# Designing a minibinder for an S-adenosylmethionine-dependent methyltransferase

The target is an S-adenosylmethionine-dependent methyltransferase from Eubacteriales.

Target sequence: MDISYSVKPIGRVRSDDGGFRLELDPAYRPAMAGLEGFGYLNILWWFSGCDDARSRENLVERSPYARGPERLGVFATRSPMRPNPLALSCAAVTRFDPKAGVIGLSYIDAEDGSPLLDLKPYTPSLDRVEDPPLPVWCAHWPRDVESSGDFPWEDEFNF

Starting binder sequence: SDAEEFKAKLRRLRKLLKKRESLLQQLKDMLKSKGKDGDSEEEKEVRKEYQEALKEFVKLMKEMKKLSKKAYMVISHMASPMRKDQREVLER

Predicted starting complex, target first:
Amino acid sequence: MDISYSVKPIGRVRSDDGGFRLELDPAYRPAMAGLEGFGYLNILWWFSGCDDARSRENLVERSPYARGPERLGVFATRSPMRPNPLALSCAAVTRFDPKAGVIGLSYIDAEDGSPLLDLKPYTPSLDRVEDPPLPVWCAHWPRDVESSGDFPWEDEFNF
Amino acid sequence: SDAEEFKAKLRRLRKLLKKRESLLQQLKDMLKSKGKDGDSEEEKEVRKEYQEALKEFVKLMKEMKKLSKKAYMVISHMASPMRKDQREVLER
Repeated sequence: MDISYSVKPIGRVRSDDGGFRLELDPAYRPAMAGLEGFGYLNILWWFSGCDDARSRENLVERSPYARGPERLGVFATRSPMRPNPLALSCAAVTRFDPKAGVIGLSYIDAEDGSPLLDLKPYTPSLDRVEDPPLPVWCAHWPRDVESSGDFPWEDEFNF
Repeated sequence: SDAEEFKAKLRRLRKLLKKRESLLQQLKDMLKSKGKDGDSEEEKEVRKEYQEALKEFVKLMKEMKKLSKKAYMVISHMASPMRKDQREVLER
């Protein structure tokens, strides 16, 4: 089926001297009701820098991980060069200001000004899987975000 | 080389994450010992250091993204978790 779907940004991701945050457009701020108290969010944003045709035609990464296979399909990676440059980030909430439409984050990997497309609360009932099976080449990776920052990621990627 | 420069920046990012965690622990400890009175010069100094580390972190991420579009694959793993008690310290 050759159908296109459209989405509209609901705000922006900011990464500047003030740190990391989401800024929701006024029309969407009512959707923040009841969100206070969730410590983590799943955030969908757009890789605007990879929205060109060449980037979107990319289906395979060549040896992206040091211990990984020579060819790895982009769906097995977090590469921004993919058919739809959608990004999914799980981020810790540091501030919640629904009147201003601002959600502060401890960190997000988005470029400053990236379109914010959607967000959903992280809940363990949906988002935590105890001991999931993994390919051998990444089975040694940290098991949670709390330990991920201590891991020597510089040794895991081919540049 | 770009690869060596990228790896060096990743090591610096990891050090900055550890520095941010240490500073948050210092702030937590100060608030416990002082109760709710504290806006001491020492507390202001630690909060200033935290903001400086945050600015350096953001700057370094921008530099890494300029080196390679694949930087996003790597920097997503440089997570900065936040416990509830740490978040409350920052909101003060």

All structures and outcomes below are computed predictions, and none has been tested by experiment.

## 1. V74T/H77Y

Is the V74T/H77Y mutant better, worse or the same as the starting design for binding the target?

It is predicted to be about the same, so neither mutation is kept. In binder helix 3, Thr74 rests against the target's Phe157 and Phe159, as the similarly shaped valine does. Tyr77 preserves histidine's contacts with the target's Trp141, Trp153 and Phe157, along with a backbone hydrogen bond to Ser148.

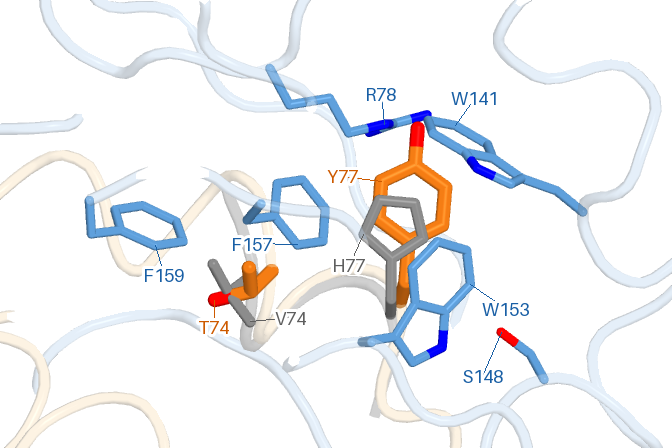
H77Y and V74T, with old side chains in gray, new ones in orange and target residues, including Trp141, Trp153, Phe157 and Phe159, in blue. Here and below, any dashes link polar atoms that lie close in one sampled model; a bond that most other predictions lack is treated as absent in the text.

## 2. H77Y

If H77Y alone were built, would it beat the starting design?

Probably not; they are modelled as even, and the starting design stays. The binder's Tyr77 still lies against the target's Trp141 and Trp153, while trading Phe157 for Arg78. This aromatic patch seems to accept either ring.

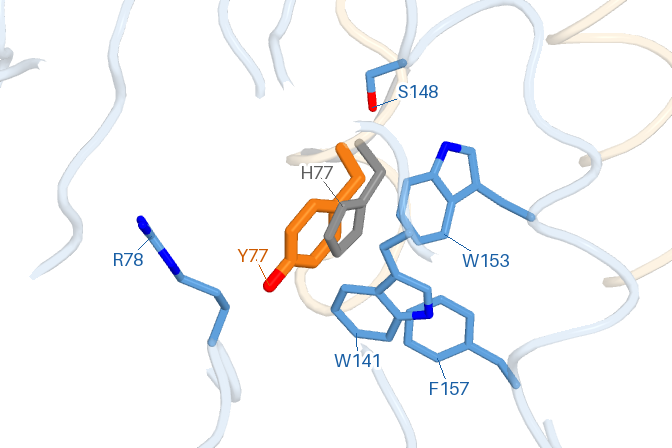
H77Y beside the target's Arg78, Trp141, Trp153 and Phe157.

## 3. M73H

What does M73H do to the interaction with the target?

It is predicted to tighten it, and M73H is carried forward. In binder helix 3, Met73 nestles among the target's Tyr65, Thr77, Ser79 and Phe157. His73 keeps most of that packing and adds hydrogen bonds to the target's Tyr65 and the backbone of Arg78 and Ser79. The likely advantage is that histidine's ring nitrogens satisfy polar groups that methionine merely covers.

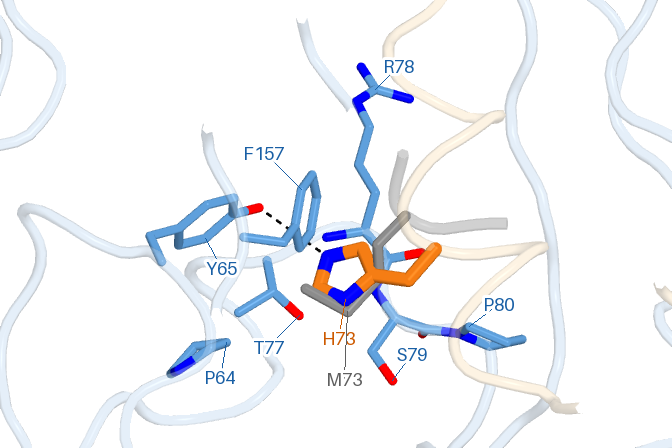
M73H among the target's Tyr65, Thr77, Arg78, Ser79 and Phe157.

## 4. K69E

Does the K69E mutant bind better than the best design so far, worse, or equally well?

It is predicted to bind far worse and is dropped. Lys69, in binder helix 3, forms a salt bridge with the target's Asp52, hydrogen bonds to Ser55 and the Gly49 backbone, and touches Cys50 and Met81. Glu69 only grazes Met81. The charge reversal probably costs so much because it removes a hydrogen bond donor and puts an acid near another acid.

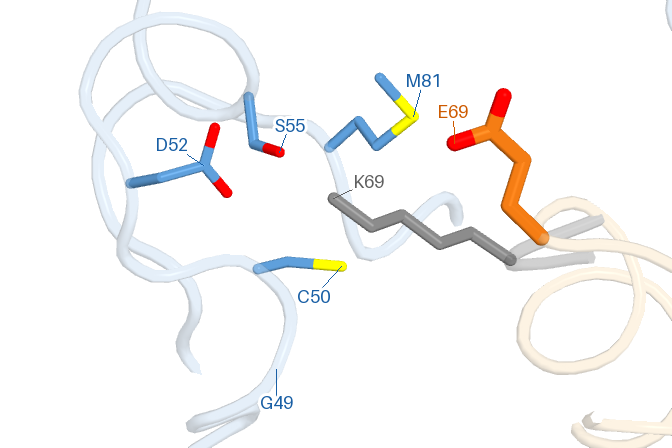
K69E with the target's Gly49, Cys50, Asp52, Ser55 and Met81.

## 5. Q51H

Would a Q51H mutant outdo the best design so far?

Probably not; the prediction is roughly a tie, so Gln51 stays. This residue in binder helix 2 hydrogen bonds to the backbone of the target's Asp17, whereas His51 finds no lasting partner. That bond apparently contributes little.

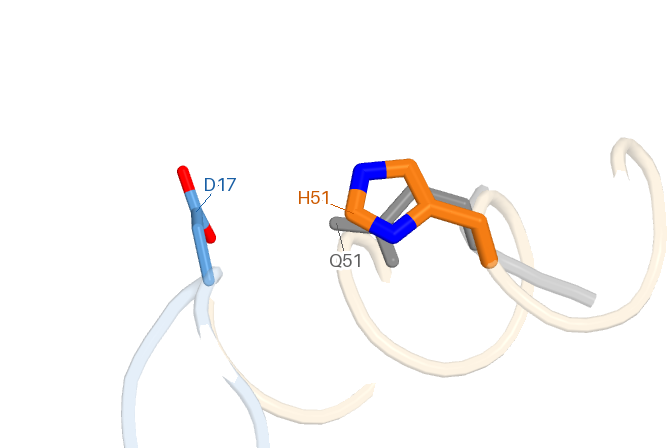
Q51H near the target's Asp17.

## 6. A71H

How does A71H affect the interaction?

It is expected to loosen it, so Ala71 stays. Neither side chain at this position in binder helix 3 makes consistent contact with the target, so direct contacts do not explain the result. Elsewhere, some contacts form and others vanish, including the salt bridge from the binder's Arg11 to the target's Asp155. The larger ring may shift how the helices sit.

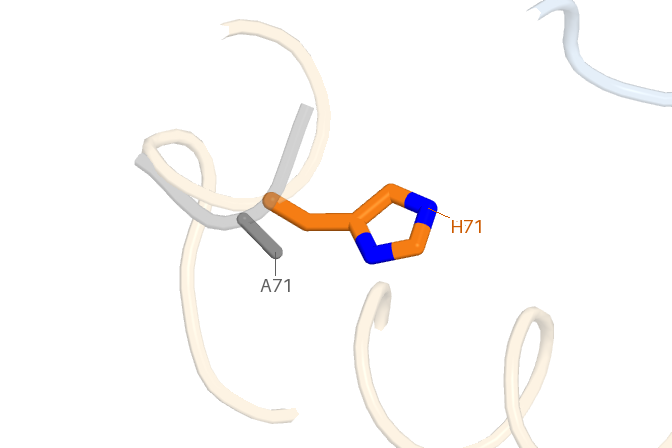
A71H, with no target residue close enough to be drawn.

## 7. R14Q

Is R14Q better, worse or the same for binding, compared with the best design so far?

It is computed to be worse and is set aside. Arg14, in binder helix 1, lies along the target's Phe151 and Pro152 and forms a salt bridge with Glu154. Gln14 instead touches the target's Trp153 and hydrogen bonds to the backbone of Gly149 and Phe151. The binder's Arg11 also loses its salt bridges to the target's Glu154 and Asp155. Neutral hydrogen bonds seem a poor exchange for charge pairing on this acidic stretch.

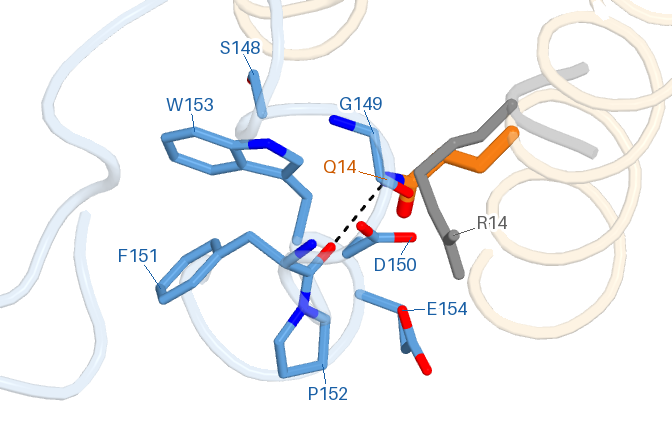
R14Q beside the target's Gly149, Phe151, Pro152, Trp153 and Glu154.

## 8. F57L

Assuming the F57L mutant were made, would it beat the best design so far?

Most likely, yes: predicted binding improves, and F57L joins M73H. In binder helix 2, Phe57 touches the target's Phe20 and Tyr107, while Leu57 reaches only Phe20. That loss does not itself explain a gain. The smaller side chain may let its neighbours settle, since the binder's Val58 now meets the target's Ser15, and the binder's Met61 meets Phe20.

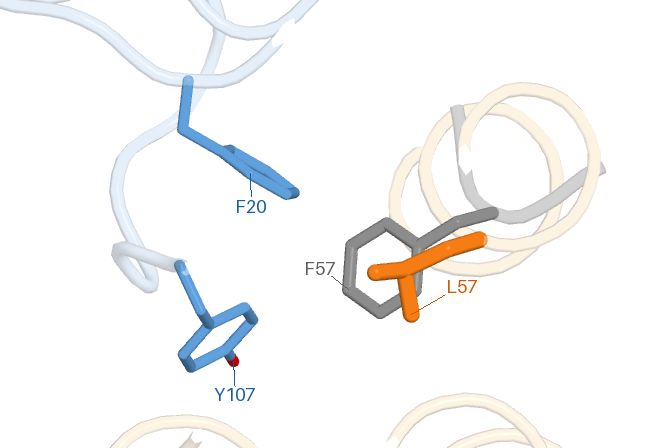
F57L with the target's Phe20 and Tyr107.

## 9. L54F

What does L54F do to the binder's hold on the target?

It weakens the predicted hold, so Leu54 stays. This residue in binder helix 2 sits against the target's Gly19 and Phe20. Phe54 keeps both and also reaches the target's Asp16, but the binder's Val58 loses its own contact with Asp16, and the binder's Gln51 loses its hydrogen bond. The bulkier ring may crowd this target loop.

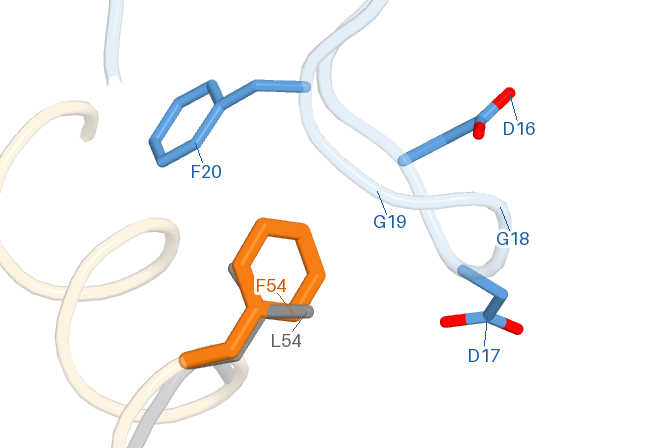
L54F beside the target's Asp16 through Phe20.

## 10. A3M/Q51H

Is the A3M/Q51H mutant a better, worse or equal binder next to the best design so far?

It is modelled as worse, and both mutations are dropped. In binder helix 1, Met3 leans on the target's Phe159, which alanine only brushes. The binder's His51 again gives up the bond to the target's Asp17, and the binder's Arg14 loses its contacts with the target's Gly149 and Phe151. Suspicion falls on A3M because Q51H alone is neutral, although that comparison predates F57L.

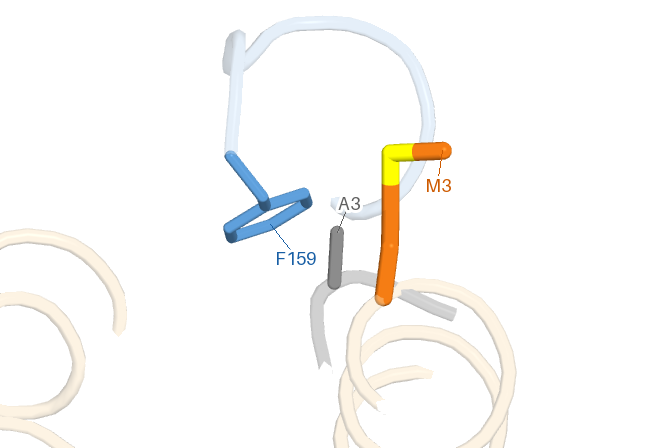
A3M next to the target's Phe159.

## 11. V74T

Would V74T on its own surpass the best design so far?

Probably not; it is predicted to fall short, so Val74 stays. Both side chains touch the target's Phe157 and Phe159, but in the mutant the binder's His73 loses contact with the target's Thr77. A hydroxyl may suit these rings less than a methyl does. Since V74T/H77Y is neutral in the starting design, any such penalty seems to depend on the surrounding binder residues.

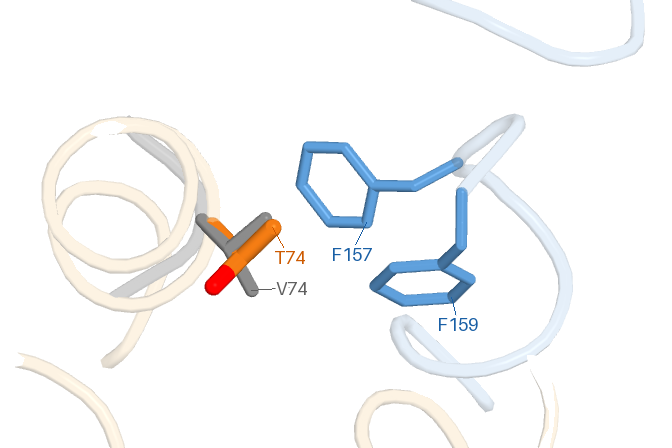
V74T against the target's Phe157 and Phe159.

## 12. K7W/R87H

What happens to the interaction with K7W/R87H?

It is predicted to loosen greatly, and neither mutation is kept. In binder helix 1, Trp7 gains contact with the target's Phe157 but gives up lysine's salt bridge to Asp155. In binder helix 4, Arg87 lies against the target's Val93 and Thr94, which the shorter histidine hardly reaches. Lost charge pairing, lost reach or both could be responsible.

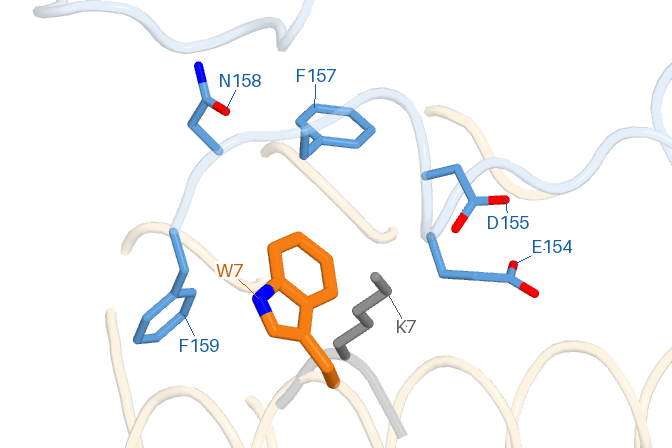
K7W with the target's Glu154, Asp155, Phe157 and Phe159.

## 13. M78I/L90P

Does M78I/L90P make binding better, make it worse or leave it unchanged?

Predicted binding is far worse, and the pair is discarded. In the binder's loop, Ile78 touches the target's Trp153 just as methionine does. In binder helix 4, Pro90 loses leucine's contact with the target's Thr94, and farther away the binder's Arg11 parts from the target's Glu154. Proline may disturb the helix, or branched isoleucine may reshape the loop, but this mutant cannot separate the two.

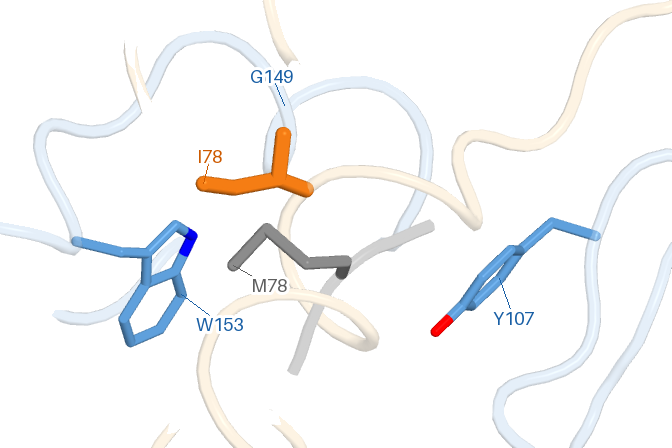
M78I near the target's Tyr107, Gly149 and Trp153.

## 14. L10H/V74F

If L10H/V74F were built, would it beat the best design so far?

Probably not; it is computed to fall far short and is dropped. In binder helix 1, His10 hydrogen bonds to the target's Glu154 and touches Trp153, but loses leucine's contact with Phe159. The binder's Phe74 also leaves Phe159, lying against the target's Pro64, Ser79 and Phe157. Disrupted hydrophobic packing around Phe159 is a plausible cause, though neither mutation is tested alone.

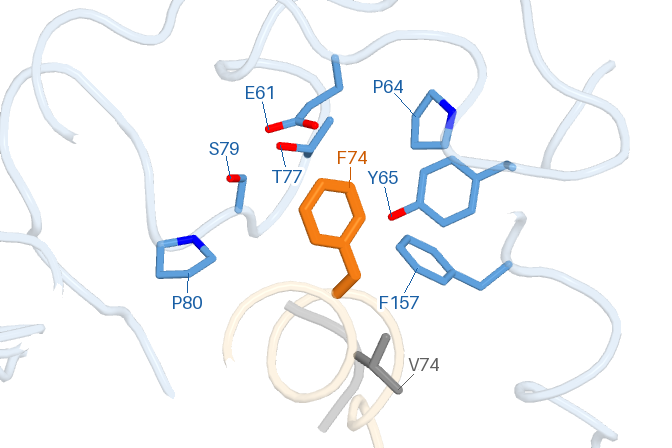
V74F among the target's Pro64, Tyr65, Ser79 and Phe157.

## 15. I75L/M82I

What effect does I75L/M82I have on the interaction?

It is expected to tighten it, and both mutations are carried forward. In binder helix 3, Leu75 keeps the backbone hydrogen bond to the target's Tyr107 but no longer touches Asp109. In the binder's loop, Ile82 retains the backbone bond to the target's Tyr40 and the contact with Thr94, adding Ala92 and Ser106. The binder's Arg87 also gains a hydrogen bond to the backbone of the target's Gly39. A snugger fit on the target's strands may help, as may moving hydrocarbon away from an acid, so the credit belongs to the pair.

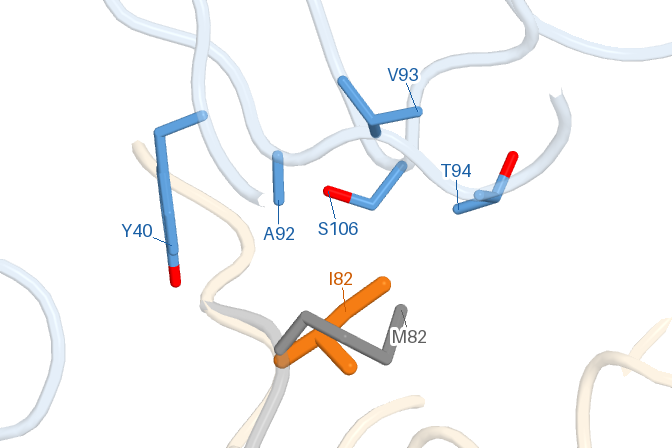
M82I beside the target's Tyr40, Ala92, Thr94 and Ser106.

## 16. A3R/Y72H

Is A3R/Y72H better, worse or the same as the best design so far for binding?

It is predicted to be about the same, so neither mutation is adopted. In binder helix 1, Arg3 touches the target's Phe159, as alanine now does. In binder helix 3, His72 preserves tyrosine's contacts with the target's Phe47 and Pro80 and its hydrogen bond to Glu111. One polar ring appears to stand in for another, although the two mutations could also offset each other.

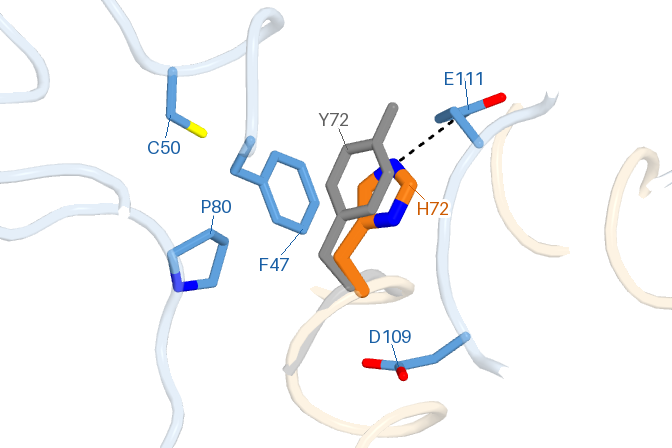
Y72H with the target's Phe47, Pro80 and Glu111.

## What this target wants from a binder

The best design overall carries F57L/M73H/I75L/M82I. It is predicted to bind far better than the starting design, and its interface is modelled with confidence.

Final binder sequence: SDAEEFKAKLRRLRKLLKKRESLLQQLKDMLKSKGKDGDSEEEKEVRKEYQEALKELVKLMKEMKKLSKKAYHVLSHMASPIRKDQREVLER

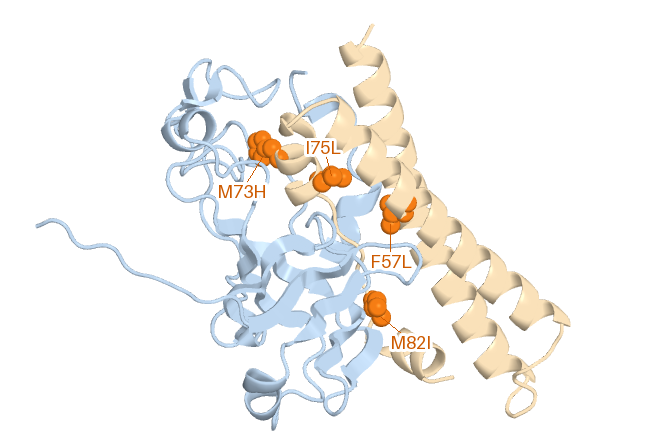
The whole final complex, with the target in pale blue, the binder in pale orange and the side chains changed by F57L/M73H/I75L/M82I as orange spheres.

In binder helix 3, the predictions favor a positive hydrogen bond donor at 69, facing the target's Asp52, and histidine at 73, bonding to the target's Tyr65. Position 74 suits a small hydrophobic side chain, while 72 and 77 appear to accept histidine or tyrosine.

In binder helix 1, they favor positive side chains at 7, 11 and 14 opposite the target's Glu154 and Asp155, with the clearest evidence at 14, and leucine at 10 beside the target's Phe159. In binder helix 2, leucine does better than phenylalanine at both 54 and 57, around the target's Phe20. The binder's Leu75 and Ile82 are favored together, with its Arg87 and Leu90 retained near the target's Val93 and Thr94.

The predictions argue against an acid at binder position 69, loss of charge at 14, extra bulk at 54 or 71, and threonine at 74 in the improved binder. A3M/Q51H is also disfavored, and K7W/R87H, M78I/L90P and L10H/V74F strongly so, though these warnings apply to the pairs rather than to either mutation alone.